# Nanobody variants against a DUF5348 domain-containing protein from Ktedonobacterales

Target sequence: MRKRVREGILIRDENKRYCLHELGVPLERALTFTSGYSAEIWLNREWIAGCIEGDGQDYWFFVEGGRRFLLPEHMKARYTELH

Starting nanobody, numbered sequentially along the chain: QVQLQESGGGLVQAGGSLRLSCAVSGSTSNIIVMDWYRQAPGKQRELVASLADDGDTAYADSVKGRFTITRDNAKNTVYLQMNSLKPEDTAVYYCHALKLRGGGSYGFNRYWGQGTQVTVSS

Backbone model:
Amino acid sequence: MRKRVREGILIRDENKRYCLHELGVPLERALTFTSGYSAEIWLNREWIAGCIEGDGQDYWFFVEGGRRFLLPEHMKARYTELH
Amino acid sequence: QVQLQESGGGLVQAGGSLRLSCAVSGSTSNIIVMDWYRQAPGKQRELVASLADDGDTAYADSVKGRFTITRDNAKNTVYLQMNSLKPEDTAVYYCHALKLRGGGSYGFNRYWGQGTQVTVSS
Repeated sequence: MRKRVREGILIRDENKRYCLHELGVPLERALTFTSGYSAEIWLNREWIAGCIEGDGQDYWFFVEGGRRFLLPEHMKARYTELH
Repeated sequence: QVQLQESGGGLVQAGGSLRLSCAVSGSTSNIIVMDWYRQAPGKQRELVASLADDGDTAYADSVKGRFTITRDNAKNTVYLQMNSLKPEDTAVYYCHALKLRGGGSYGFNRYWGQGTQVTVSS
């Protein structure tokens, strides 16, 4: 089993969904996050792991310890794929 | 607003070289990526090369080792050096910028140049 880390910038698409803009990947092929995705966001000089969940209006990022916040835009993020 | 102006296209024989330029003007803060795309007749537009604001680059497999994207910050110009050109490189080449909306606003804008024709004869 191999891990592949995909890293980029979180941006909202025209449908207000969050996608991962990776260098060298056209936006039309960007990964779109939906509820249930585990990802990391770069905050305060460290990667913060969490789970993305939608509530029908907004997307939230749930972190260890029960904290949650609105999923930020324009922040560095990464997603680990298993092959 | 961002304006992009390509130049440097033309007719060249296979095996030759060309250097495309993209002059960037207007409000350039928060541009996170500059790209070159190309579109051949009857084909979908494809991403050829990307340059991030931190200097990282990425290339389509079909051009790796032959094309190089660079930037001259003093001239606000992005270049595509194309070496070992092949007839299949014939296309209109477009400069593209991805700019994040500033001030904590959501979303982004995409900006395109008018395109410059590159024709590679055998």

All structures and binding outcomes described here were computed rather than measured.

## Round 1

Asparagine in place of Ser50 and arginine in place of Leu51, both in the nanobody's CDR2, gave a much poorer predicted binder than the starting design. Ser50 had rested against target Leu23, which Leu51 only grazed. The variant could not be placed reliably, so neither change could be singled out.

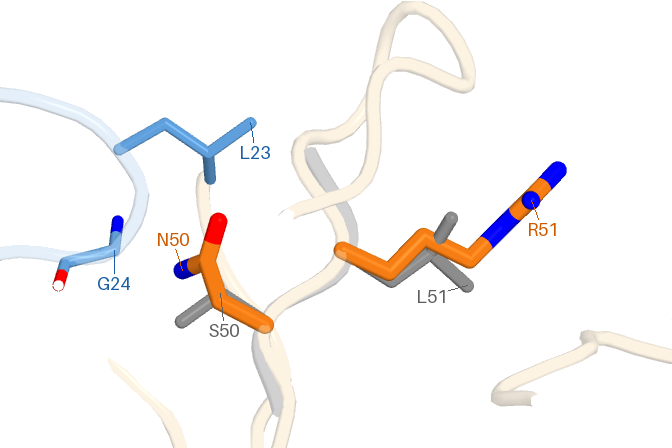
Asn50 and Arg51 near target Leu23 and Gly24, with old side chains gray, new ones orange and target residues blue. These views use one predicted model apiece and draw its polar contacts as dashes; some don't hold up in repeat predictions, and the text doesn't count them.

## Round 2

The starting design received serine in place of Asp56, phenylalanine in place of Leu98, glycine in place of Ser105 and aspartate in place of Gly107. Predicted binding was greatly reduced. Leu98, in CDR3, had packed against target His21, while the other three were peripheral. No dependable complex emerged to show which change mattered.

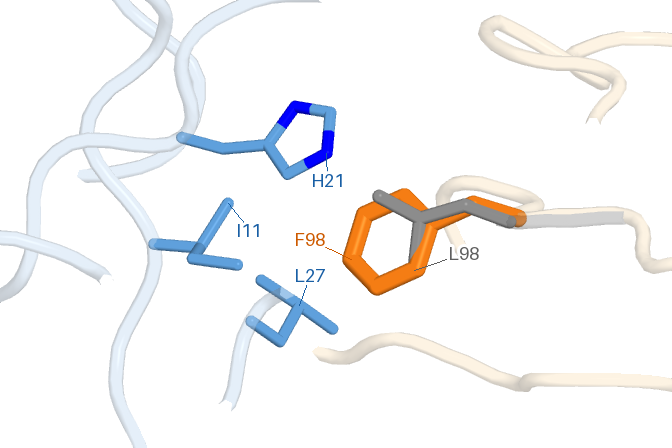
Phenylalanine in place of Leu98, beside target Ile11, His21 and Leu27.

## Round 3

With isoleucine in place of Ala52, glutamine in place of Leu98, alanine in place of Leu100 and glycine in place of Tyr106, predicted affinity fell steeply. The original residues had met target Leu23, His21, Ile11 with His74, and Arg12, respectively. Stripping nonpolar surface from CDR3 may have contributed, although the variant's pose was uncertain.

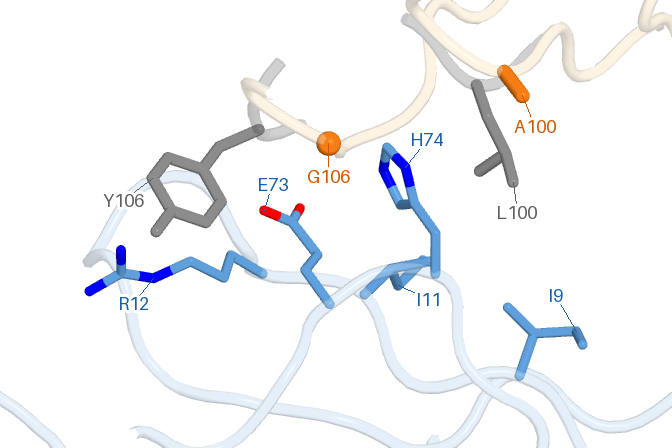
Gly106 and Ala100 near target Ile11, Arg12 and His74.

## Round 4

Glutamate in place of Leu51 made a much better predicted binder, which became the best design so far. Either residue only brushed target Leu23, so direct contact did not explain the gain. Elsewhere, binder Ile32 gained packing on target His74, binder Asp53 formed a hydrogen bond to that histidine, and binder Val33 moved from target His21 to Leu23. The change may have acted indirectly, by altering how the loops sat.

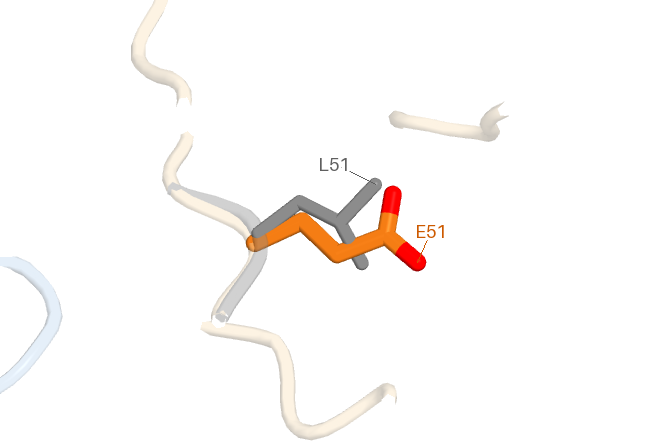
Glutamate in place of Leu51, with no target residue close enough to be drawn.

## Round 5

Glycine in place of Asp53 was predicted to destabilize the complex severely. The change removed the CDR2 carboxylate that had hydrogen-bonded to target His74, and no reliable pose remained. This suggested that the bond helped to anchor the nanobody, although glycine could also have loosened the loop.

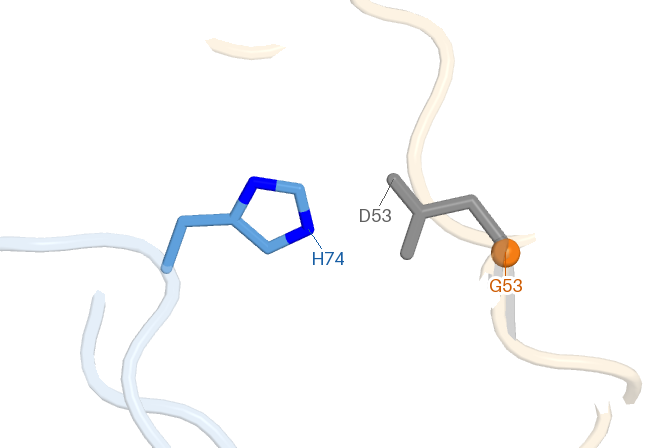
Glycine in place of Asp53, near target His74.

## Round 6

Methionine in place of Glu51, together with tyrosine in place of Phe108, improved predicted binding, and both were carried forward. Met51 remained marginal to target Leu23, and Tyr108 in CDR3 covered target Ile11 and Leu27 as phenylalanine had. These similar contacts did not account for the improvement, but position 51 evidently did not require a negative charge.

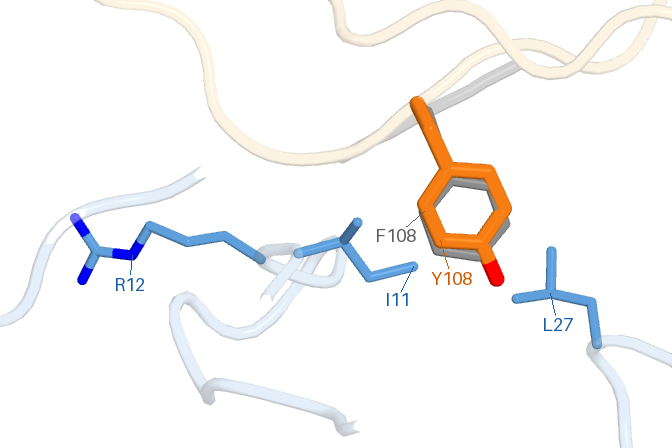
Tyrosine in place of Phe108, beside target Ile11, Arg12 and Leu27.

## Round 7

This round combined leucine in place of Ile32, isoleucine in place of Val33, alanine in place of Ser50 and lysine in place of Arg101. Predicted affinity dropped far below that of the best design so far. The two CDR1 residues had touched target His74 and Leu23, Ser50 had hydrogen-bonded to the target's Gly24 backbone, and Arg101 had paired with target Glu14. Alanine lacks the hydroxyl for that hydrogen bond, but without a trustworthy pose the cause stayed open.

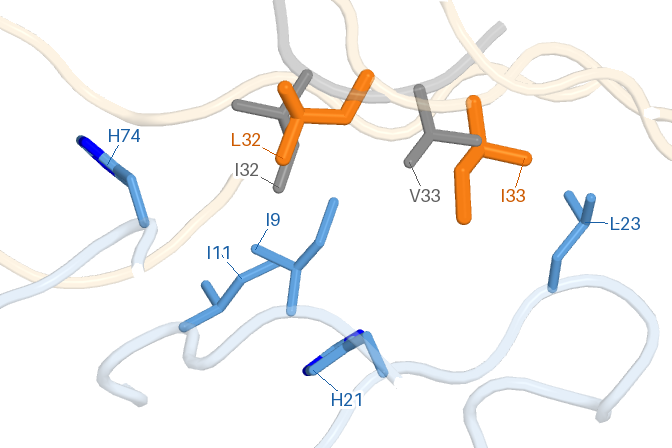
Leu32 and Ile33 near target Ile9, His21, Leu23 and His74.

## Round 8

Valine in place of Leu98 and tryptophan in place of Tyr108 left predicted binding essentially unchanged, and neither was kept. Val98 contacted target Leu27 instead of His21. The larger ring of Trp108 retained target Ile11 and Leu27 and also reached Arg12, Asp13 and Cys19. Binder Ile32 gained target Ile9, and binder Tyr106 gained packing on target Glu73 and a hydrogen bond to Arg12. Binder Ser50, however, lost its bond to target Gly24.

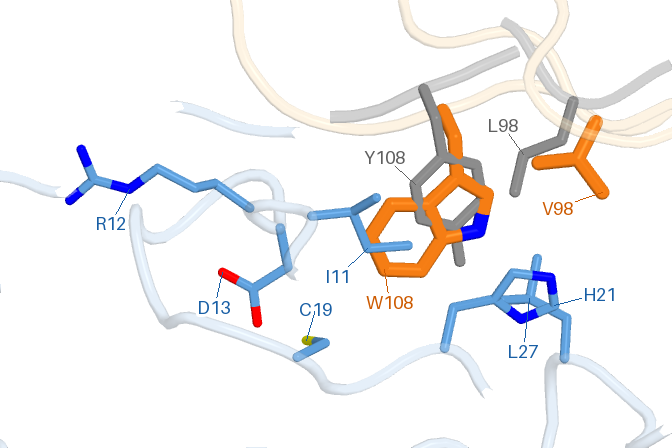
Trp108 and Val98 among target Ile11, Arg12, Asp13, Cys19, His21 and Leu27.

## Round 9

On its own, valine in place of Leu98 produced a poorer predicted binder. The shorter side chain again exchanged target His21 for Leu27, apparently an unfavorable trade. Comparison with round 8 implied that Trp108 had offset this cost, probably through its broader packing.

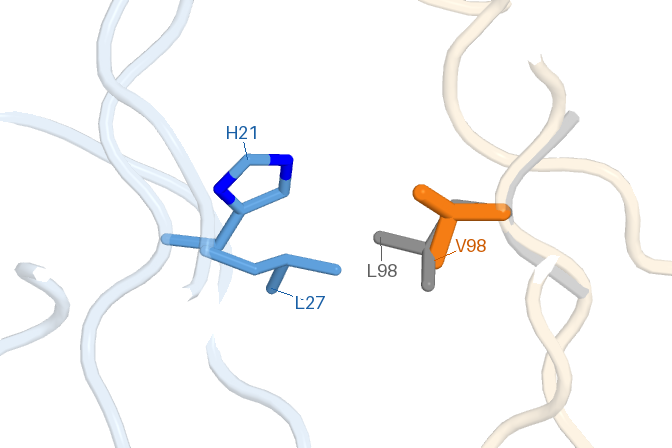
Valine in place of Leu98, near target His21 and Leu27.

## Round 10

Tyrosine in place of Asp53, tryptophan in place of Leu98, histidine in place of Arg101 and valine in place of Tyr108 sharply reduced predicted binding. The replaced residues had supplied the hydrogen bond to target His74, packing on His21, the salt bridge to Glu14 and the ring over Ile11 and Leu27. With all of these disturbed and no convincing pose, the loss could not be apportioned.

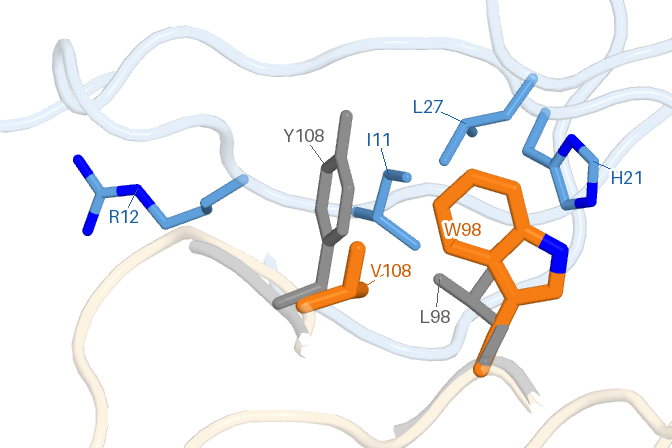
Val108 and Trp98 near target Ile11, Arg12, His21 and Leu27.

## Round 11

Asparagine in place of Asp56, valine in place of Leu98, phenylalanine in place of Tyr106 and tryptophan in place of Tyr108 were together predicted to stabilize the complex. This variant replaced that of round 6 as the best design so far.

Val98 and Trp108 repeated their round 8 contacts, and Phe106 lay against target Arg12 and Lys16 as tyrosine had. Asn56 gave up a salt bridge to target Lys76 and only skimmed Leu23. In CDR1, Ile32 gained target Ile9 and His21, while Val33 returned from Leu23 to His21. Binder Ser50 lost its hydrogen bond to target Gly24. The advantage over round 8 pointed to Asn56, Phe106 or both, although their own contacts did not explain it.

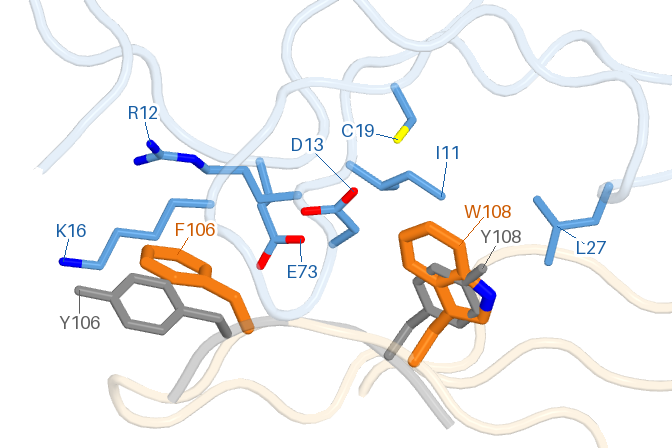
Trp108 and Phe106 against target Ile11, Arg12, Asp13, Lys16, Cys19 and Leu27.

## Round 12

Predicted affinity fell markedly with glycine in place of Ser50 and aspartate in place of Ser105. Ser50 had packed on target Leu23, whereas Ser105 had no consistent partner. Either the lost packing or the added charge could have been responsible, since the variant's position on the target was unresolved.

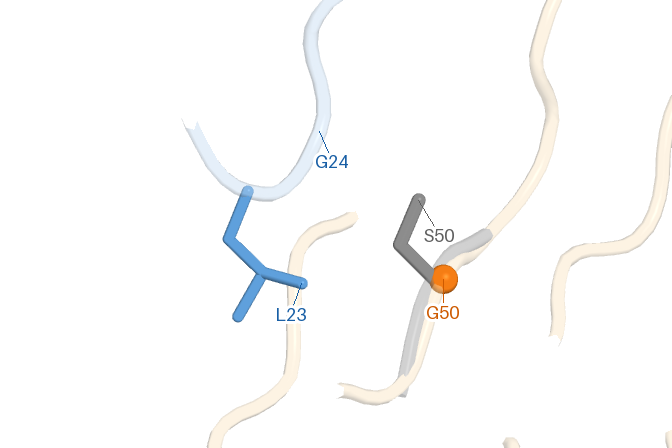
Glycine in place of Ser50, near target Leu23 and Gly24.

## Round 13

Asparagine in place of Val33, isoleucine in place of Asn56, lysine in place of Trp108 and tryptophan in place of Arg110 yielded a far poorer predicted binder. No reliable complex was obtained. Lysine could hardly reproduce the broad ring contact around target Ile11, and tryptophan could not maintain Arg110's salt bridge to target Glu28. Val33's nonpolar contact with target His21 was also at stake, leaving several plausible causes.

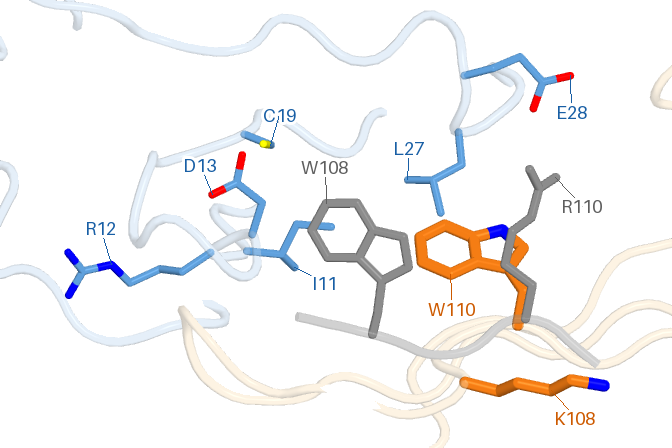
Trp110 and Lys108 near target Ile11, Cys19, Leu27 and Glu28.

## Round 14

The next variant carried arginine in place of Met51, valine in place of Ala52, tyrosine in place of Thr57 and histidine in place of Gly107. Its predicted binding was greatly reduced. Ala52 had packed on target Leu23, with Met51 and Thr57 at the fringe, and Gly107 had formed a main-chain hydrogen bond with target Arg12. Larger side chains might have crowded either site, but the pose was too uncertain to tell.

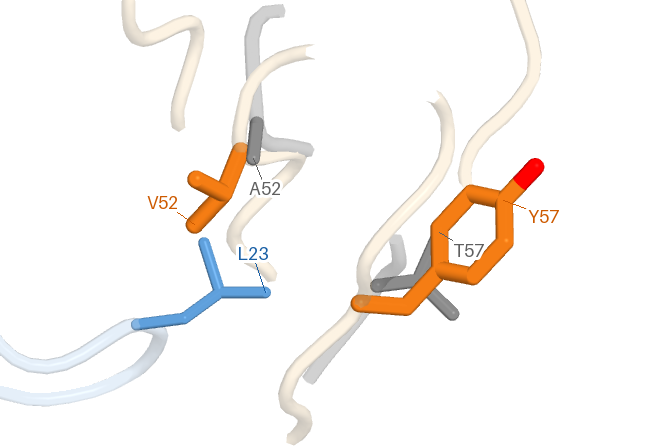
Val52 and Tyr57 near target Leu23.

## Round 15

Threonine in place of Ser50, tyrosine in place of Thr57, leucine in place of Phe106 and lysine in place of Arg110 were predicted to destabilize the complex strongly. The changes affected CDR2 beside target Leu23, the ring against target Arg12 and Lys16, and the contacts with target Leu27 and Glu28. Although lysine preserved the charge at position 110, the combination had no credible pose.

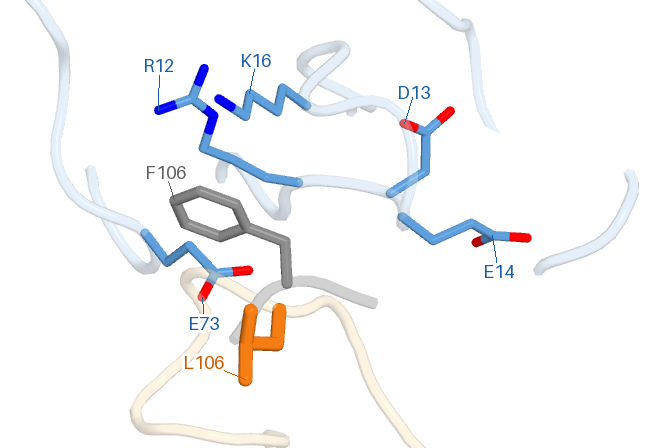
Leucine in place of Phe106, near target Arg12, Glu14 and Lys16.

## Round 16

Valine in place of Leu100 and isoleucine in place of Phe106 lowered predicted affinity considerably. Leu100 had reached target Ile11 and Glu73, and Phe106 had covered target Arg12 and Lys16. Both replacements were smaller and branched near the backbone, which may have impaired the fit, though the variant could not be positioned with confidence.

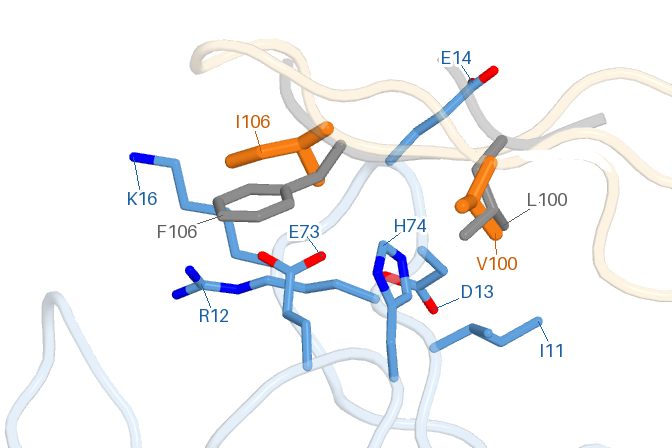
Ile106 and Val100 near target Ile11, Arg12, Lys16 and Glu73.

## Round 17

Leucine in place of Phe106, as the only change, gave a much poorer predicted binder. Leucine still touched target Arg12 and Lys16 and even added Glu14, so the loss did not reflect missing partners. An aromatic face probably suited these long, positively charged side chains better, offering flat packing and possibly cation–π attraction. This change could also have accounted for much of the loss in round 15.

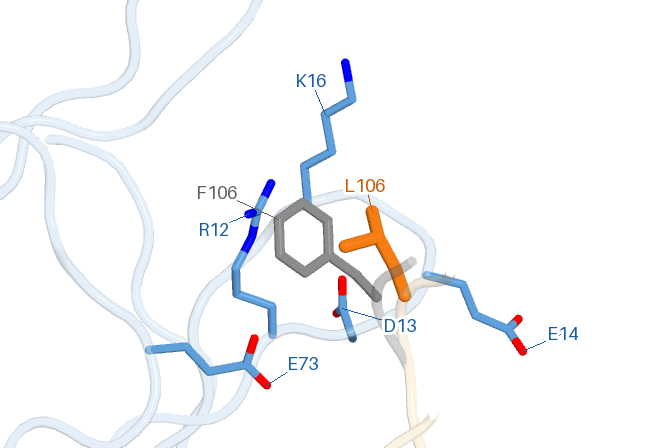
Leucine in place of Phe106, beside target Arg12, Asp13, Glu14 and Lys16.

## Round 18

With tyrosine in place of Ser50 and tyrosine in place of Trp108, predicted binding was severely reduced. Ser50 had sat against target Leu23, and Trp108 had spanned the patch around target Ile11. No dependable pose was found. Because earlier designs had accommodated Tyr108, crowding by Tyr50 seemed the likelier cause, although it was not tested alone.

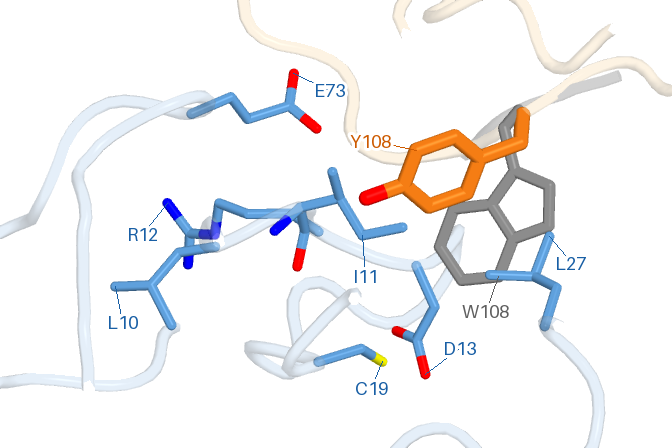
Tyrosine in place of Trp108, near target Ile11, Arg12, Asp13, Cys19 and Leu27.

## Final design and target preferences

The best design overall came from round 11. It carried Met51, Asn56, Val98, Phe106 and Trp108, had a confidently modelled interface, and was a much better predicted binder than the starting nanobody.

Final sequence: QVQLQESGGGLVQAGGSLRLSCAVSGSTSNIIVMDWYRQAPGKQRELVASMADDGNTAYADSVKGRFTITRDNAKNTVYLQMNSLKPEDTAVYYCHAVKLRGGGSFGWNRYWGQGTQVTVSS

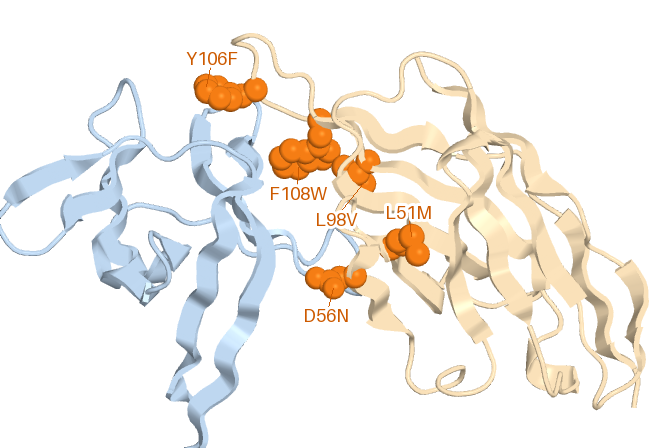
The whole final complex, with the target pale blue, the binder pale orange and side chains that differ from the start as orange spheres.

The predictions favored aromatic residues in CDR3: phenylalanine or tyrosine at 106 against target Arg12 and Lys16, and a broad ring, preferably tryptophan, at 108 over target Ile11, Cys19 and Leu27. They also favored Asp53 as a hydrogen-bond partner for target His74. Position 51 responded well to glutamate and accommodated methionine, despite little direct contact.

Other preferences were less certain because they were never isolated. Small residues at binder positions 50, 52 and 58 surrounded target Leu23, while nonpolar Ile32 and Val33 covered target His21 and framework Leu47 lay on target Gly24 to Pro26. Binder Leu100 packed on target Ile11, Gly107 bonded to the target's Arg12 backbone, and Arg110 paired with target Glu28.

The predictions argued most clearly against leucine at 106, glycine at 53, and valine at 98 without compensating changes. Every variant that replaced Ser50 also had much lower predicted affinity, though always alongside other changes.